Scientist: The target is a CesT family type III secretion system chaperone from Castellaniella: MKMSAENKDYENALKNLAAHVGVDEAALLRSGELTIDGVPVGLSLEPGTEAEPVIQVFCPVGMIPQDSADHVHRELLRANAFGVGTGGATFGVQKNTGRVVLAQRLKAESGAQALARTMRHLAGLAQIWQRQLGLQA

The starting minibinder is: MSKKEKLKEEFKKEMFKLLDEFEKKPTRKVAKKMVKVLEKFKKKGILDSPILPAVFKYSLDLVWETAESKEEADRLLRKQASRFRKYVESQ

Modelled complex:
């Protein structure tokens, strides 16, 4: 699913982001990731949106302690309701690792400033929630 | 009506008043008042999540820090307020 058109618009969005934040373009295109205040924030093209590309922006929040899983799951679900506790992003739990992830979708056409703001927003929210839920790094 | 339900009605009344002011003119002054109301009712134990004052404050502060124009800031701030209003309505 490496077709050219979707890669061009997504690639350009990442190139513009790299210029905006002052990081190496080739490195960003290769990694799909920026570290913001110690939080790795990933970017990927959402499958199936090649004609009007959508960027998935995501970052890890932490691992759920074994002895508090029910409480944490309920808090994550409450935070997702109406997006208020997440500032418009969504919590998820990764299938293979059980890691809590915070994610938000953004149209590639939204521009480098909006993308950078979204990444900073998720990184800060991830830190706030990690501390409040007692999640393990 | 229980004491907890009376506190929730008080919360909604205070927040709707501030949300109305904020949506007309999104200022830092009104945002600070909203955060103070959130902190007040967090202490009274009626917020669904004790994290809400911190998340709300951070989200608004980031808009003011990063927006490139007043028009962009106002649009983003009103978007945050609209989301928060739906939360308050559900209480």
């Amino acid at each position: 699913m490496k077709m050219s058109a979707e890669n061009k618009d997504y690639e350009n969005a990442l190139k513009n982001l790299a210029a905006h934040v002052g990081v190496d373009e080739a490195a960003l295109l290769r990694s799909g990731e920026l570290t913001i205040d110690g939080v790795p924030v990933g970017l990927s093209l959402e499958p199936g949106t090649e004609a009007e590309p959508v960027i998935q922006v995501f970052c890890p929040v932490g691992m759920i302690p074994q002895d508090s899983a029910d409480h944490v799951h309920r808090e994550l679900l409450r935070a997702n309701a109406f997006g208020v506790g997440t500032g418009g992003a969504t919590f998820g739990v990764q299938k293979n690792t059980g890691r809590v992830v915070l994610a938000q979708r953004l149209k590639a056409e939204s521009g480098a400033q909006a993308l950078a703001r979204t990444m900073r927003h998720l990184a800060g929210l991830a830190q706030i929630w990690q501390r409040q839920l007692g999640l393990q790094a | 009506m229980s004491k907890k339900e009376k506190l929730k009605e008080e919360f909604k009344k205070e927040m709707f008043k501030l949300l109305d002011e904020f949506e007309k003119k999104p200022t830092r002054k009104v945002a600070k008042k909203m955060v103070k109301v959130l902190e007040k009712f967090k202490k009274k134990g009626i917020l669904d999540s004790p994290i809400l004052p911190a998340v709300f404050k951070y989200s608004l502060d980031l808009v003011w820090e990063t927006a490139e124009s007043k028009e962009e800031a106002d649009r983003l701030l009103r978007k945050q307020a609209s989301r928060f209003r739906k939360y308050v309505e559900s209480q």

Colleague: All structures and effects on binding here are computed, not measured.

Scientist: What happens with binder Val55 to Thr in helix 3, plus Ala67 to Tyr in a loop?

Colleague: Predicted affinity stays about the same, so the start remains the current lead. Threonine, similar in shape to valine, keeps the contacts with target Gly85 and Leu125 and adds Trp129. Either residue at 67 only grazes target Gln113 and Arg117.

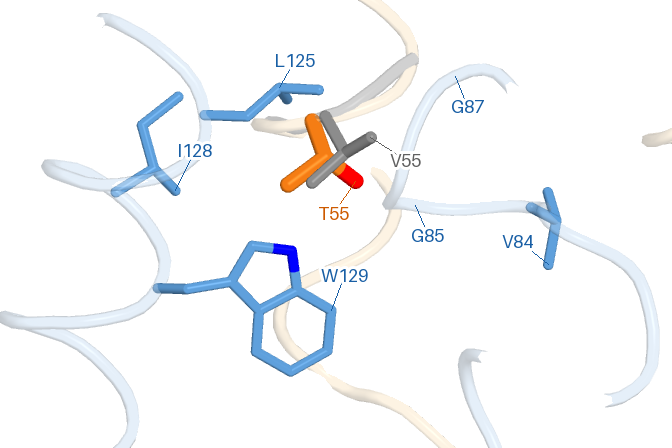
Val55 to Thr, with the old side chain gray, the new one orange, and target residues including Gly85, Leu125 and Trp129 blue. These views use one predicted model apiece and draw its polar contacts as dashes; the text follows the consensus of the predictions, so the two can differ.

Scientist: And Leu62 to Ile, in helix 3?

Colleague: Computed binding holds steady, and leucine stays. Both isomers rest against target Arg117, Arg120 and His121, apparently filling the space equally well.

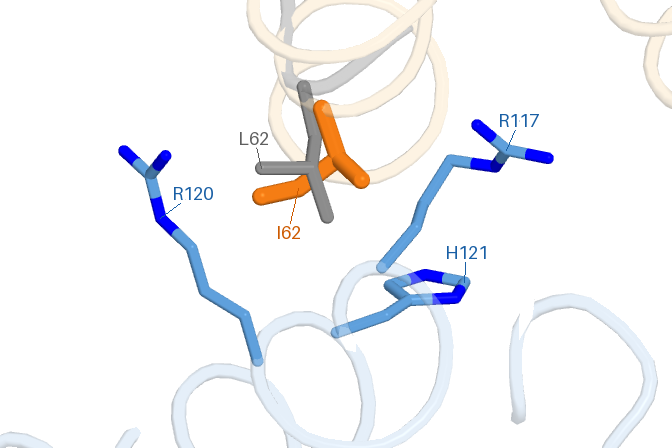
Leu62 to Ile beside target Arg117, Arg120 and His121.

Scientist: What about Ile51 to Leu with Thr66 to Asp, at opposite ends of that helix?

Colleague: Predicted affinity decreases sharply, and both are dropped. In the current lead, Ile51 touches target Ile128, Trp129 and Gln132, while Thr66 hydrogen-bonds to target Arg117 and, through its own backbone, Gln113. The new design cannot be placed reliably, and neither mutation can be singled out.

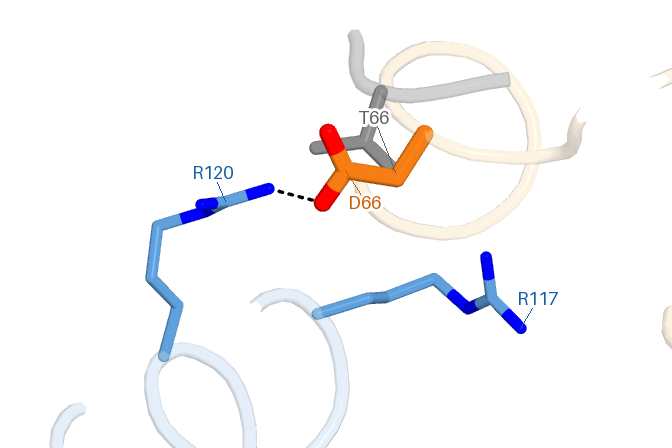
Thr66 to Asp near target Arg117 and Arg120.

Scientist: And Thr66 to Tyr alone?

Colleague: It is predicted to weaken binding greatly, again leaving the binder's placement uncertain. A bulky ring probably cannot reproduce threonine's close fit and hydrogen bond with target Arg117. Thr66 stays.

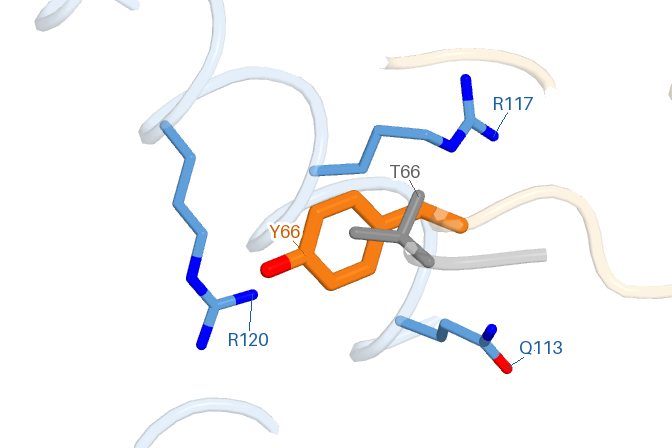
Thr66 to Tyr with target Gln113, Arg117 and Arg120.

Scientist: What does Ser90 to Met do, in helix 4?

Colleague: The modelled interface is about as good as before, so serine remains. Both residues touch target Phe82, and the longer, greasier side chain finds no additional partner.

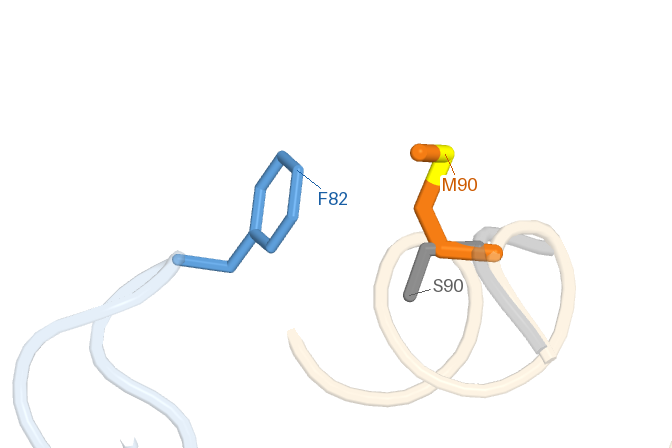
Ser90 to Met beside target Phe82.

Scientist: How about Tyr58 to Met in helix 3 with Arg83 to Thr in helix 4?

Colleague: Computed binding goes down, and neither is kept. Methionine retains contact with target His121, Gly124, Leu125 and Ile128 but loses tyrosine's hydrogen bond to the Arg120 backbone. Binder Arg83 lies along the target loop at Gly83, Val84 and Gly88, whereas the shorter threonine only brushes Phe82 and Val84. Either loss could be responsible.

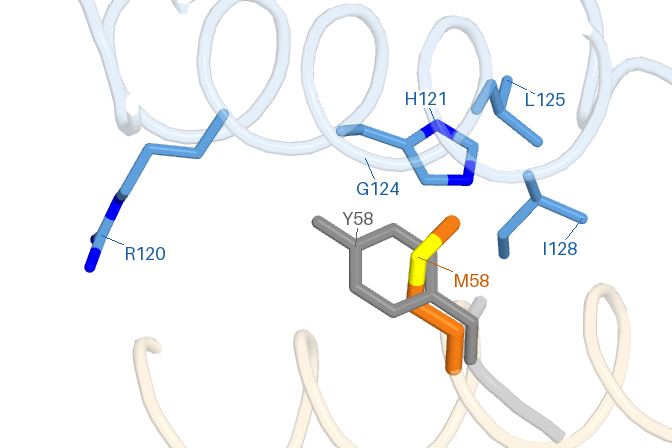
Tyr58 to Met among target Arg120, His121, Gly124, Leu125 and Ile128.

Scientist: And Ile51 to Ala, in helix 3?

Colleague: Predicted affinity increases greatly, making this design the current lead. Alanine still touches target Trp129 and Gln132, while target Ile128 now meets binder Ala54 instead. Binder Tyr58 loses contact with target Leu125. The contacts alone don't explain so large a gain, but a smaller side chain may let the helix settle more comfortably.

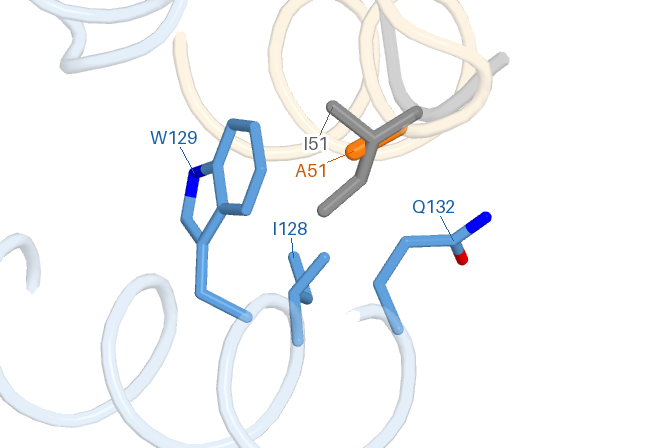
Ile51 to Ala facing target Ile128, Trp129 and Gln132.

Scientist: What comes of Leu62 to Val in helix 3 with Phe84 to Leu in helix 4?

Colleague: The modelled interface improves, and both join Ala51 in the current lead. Valine keeps target Arg117 and His121 but gives up Arg120, which binder Glu65 now lies against. Leu84 touches target Val84, as phenylalanine does. Binder Val55 takes over target Ile128 from Ala54, and binder Tyr58 regains target Leu125. Reduced bulk may allow this repacking, though the credit cannot be divided.

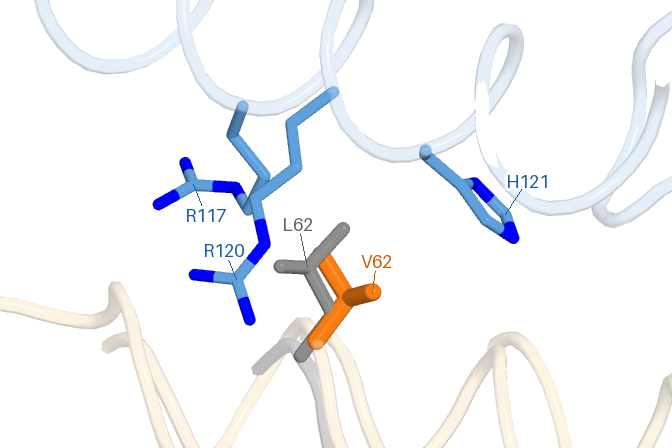
Leu62 to Val against target Arg117, Arg120 and His121.

Scientist: And Val55 to Arg together with Arg83 to Glu?

Colleague: Computed binding goes down steeply, with no dependable model of the complex, so both are discarded. Val55 occupies a largely nonpolar patch of target Gly85, Leu125, Ile128 and Trp129, where a long, charged side chain is probably costly to bury. Glutamate at 83 might also lose arginine's contacts with the target's glycine-rich loop.

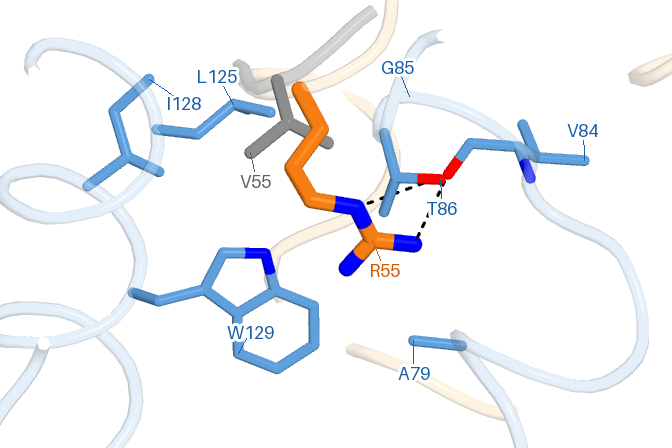
Val55 to Arg amid target Gly85, Leu125, Ile128 and Trp129.

Scientist: What about two loop mutations, Ser49 to Arg and Glu68 to Ser?

Colleague: Together they are predicted to weaken binding severely, and the current lead stands. Position 49 trades a hydrogen bond with target Glu75 for one to the Arg78 backbone, plus contact with Val84. Position 68 loses its hold on target Gln113. Other contacts shift too, with binder Tyr87 leaving target Phe82, but nothing clearly accounts for the size of the drop.

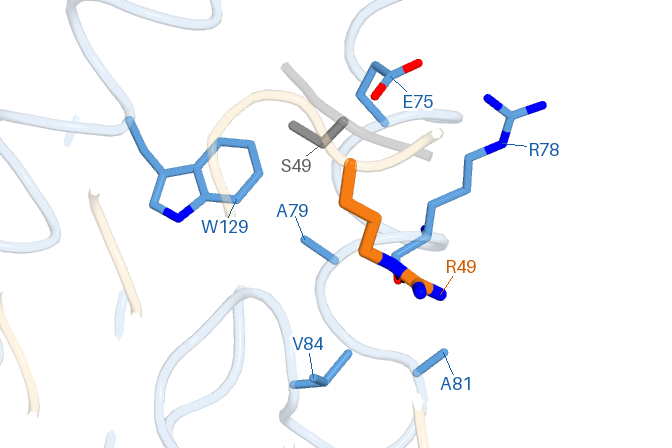
Ser49 to Arg near target Glu75, Arg78 and Val84.

Scientist: How does Val62 to Ile fare alongside Lys86 to Arg in helix 4?

Colleague: Predicted affinity is essentially unchanged, so neither is adopted. Isoleucine reaches target Arg120, while binder Glu65 stops packing there. Arg86 rests on target Phe82, which lysine only skims. Added contacts need not add up to a gain.

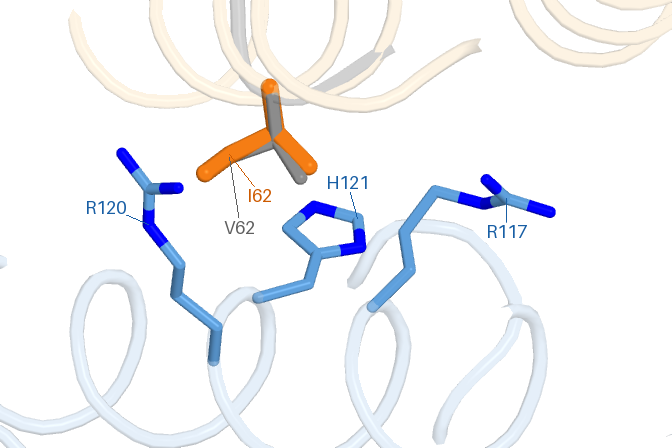
Val62 to Ile beside target Arg117, Arg120 and His121.

Scientist: And Glu72 to Tyr, in helix 4?

Colleague: The modelled interface deteriorates, so glutamate stays. It forms a hydrogen bond with target Gln113 and a salt bridge with Arg117. Tyrosine still touches and hydrogen-bonds to Arg117, but that neutral pairing seems a poor replacement.

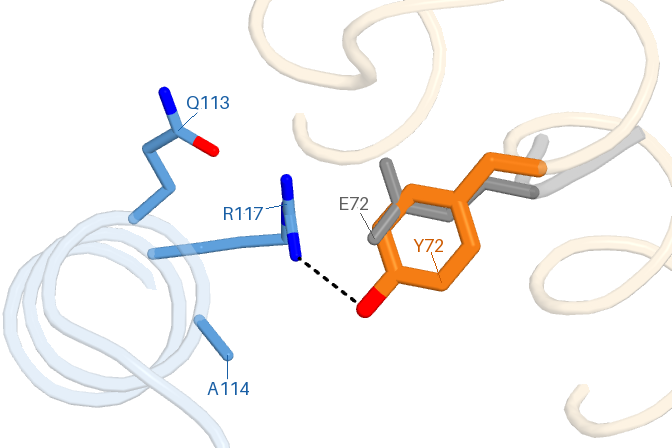
Glu72 to Tyr with target Gln113, Ala114 and Arg117.

Scientist: What about Glu72 to Phe?

Colleague: Predicted affinity decreases here too, and the mutation is set aside. Phenylalanine hardly reaches target Arg117, and among other shifts binder Thr66 loses its hydrogen bond to target Gln113. Both aromatic replacements suggest that glutamate's charge and polar contacts matter.

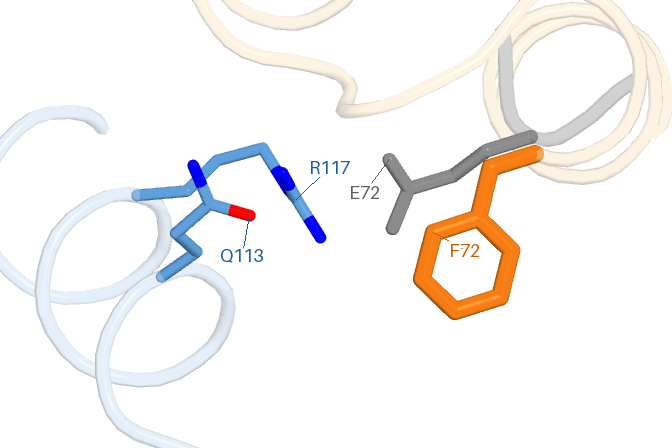
Glu72 to Phe near target Gln113 and Arg117.

Scientist: And Ala67 to Ser in the loop, with Leu76 to Phe in helix 4?

Colleague: Computed binding goes down markedly, and neither carries forward. Position 67 stays peripheral and position 76 still touches target Arg117, but binder Val62 loses that arginine. The larger ring might disturb the packing around Arg117, although this design doesn't isolate it.

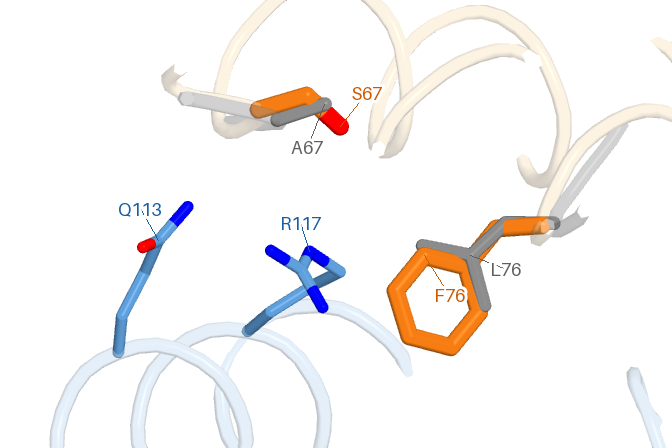
Ala67 to Ser and Leu76 to Phe by target Gln113 and Arg117.

Scientist: What happens with Ser49 to Ile plus Tyr58 to His?

Colleague: The pair is predicted to strengthen binding and enters the current lead. Ile49 gives up serine's hydrogen bond to target Glu75 and nestles against Arg78, Gly85 and Trp129. His58 keeps tyrosine's packing partners, while its hydrogen bond goes to the backbone of target His121 instead of Arg120. Among other shifts, binder Gln80 gains a hydrogen bond to the target Gly87 backbone. Nonpolar burial at 49, a smaller polar ring at 58, or both may help.

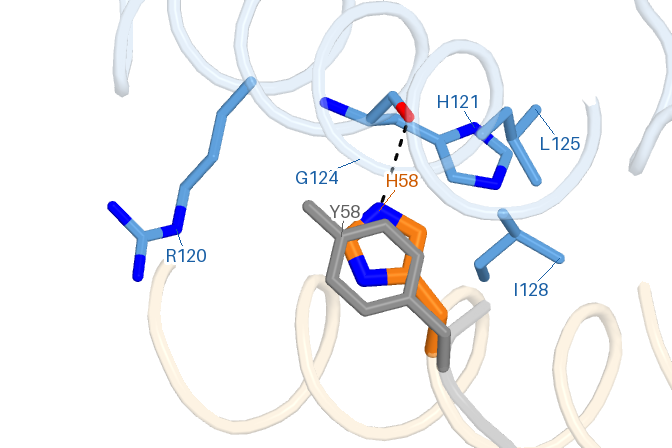
Tyr58 to His among target Arg120, His121, Gly124, Leu125 and Ile128.

Scientist: And Leu52 to Arg, in helix 3?

Colleague: The modelled interface deteriorates badly, so leucine stays. Arginine keeps the contact with target Val84 and adds a hydrogen bond to its backbone. However, binder Gln80, Arg83 and Lys86 lose packing against target Gly87, Gly83 and Phe82, respectively. The long, charged side chain may unsettle the fit of helix 4 against that loop.

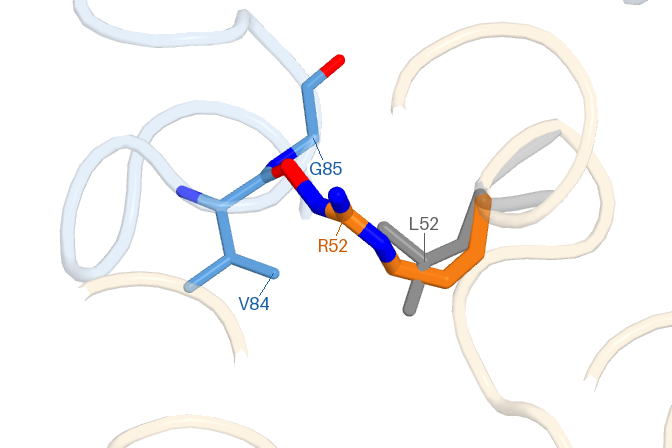
Leu52 to Arg beside target Val84 and Gly85.

Scientist: Which design is best overall?

Colleague: It combines Ser49 to Ile, Ile51 to Ala, Tyr58 to His, Leu62 to Val and Phe84 to Leu. Its interface is modelled with confidence, and its predicted affinity is far above that of the start: MSKKEKLKEEFKKEMFKLLDEFEKKPTRKVAKKMVKVLEKFKKKGILDIPALPAVFKHSLDVVWETAESKEEADRLLRKQASRLRKYVESQ

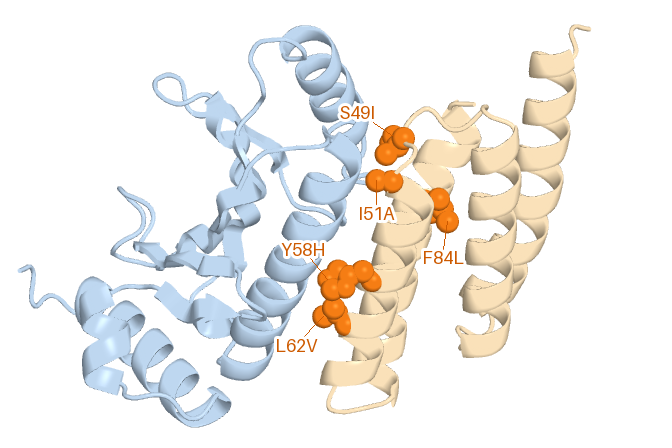
The final complex, with the target pale blue, the binder pale orange and side chains that differ from the start as orange spheres.

Scientist: So what does this target want from a binder?

Colleague: Around target Leu125, Ile128 and Trp129, the predictions favor compact side chains: alanine at binder position 51, the clearest single gain, and valine at 55, where threonine seems tolerated. They favor a nonpolar Ile49 and a hydrogen-bonding His58 as a pair. The target loop around Val84 is best met by binder Leu52, probably helped by the long Arg83.

Around target Gln113 and Arg117, they favor the small polar Thr66, the negatively charged Glu72 and a branched aliphatic residue at 62. They argue against aromatic rings at 66 or 72 and arginine at 52. Arginine at 49 or 55, aspartate at 66 and phenylalanine at 76 are also suspect, though each appears only alongside another mutation.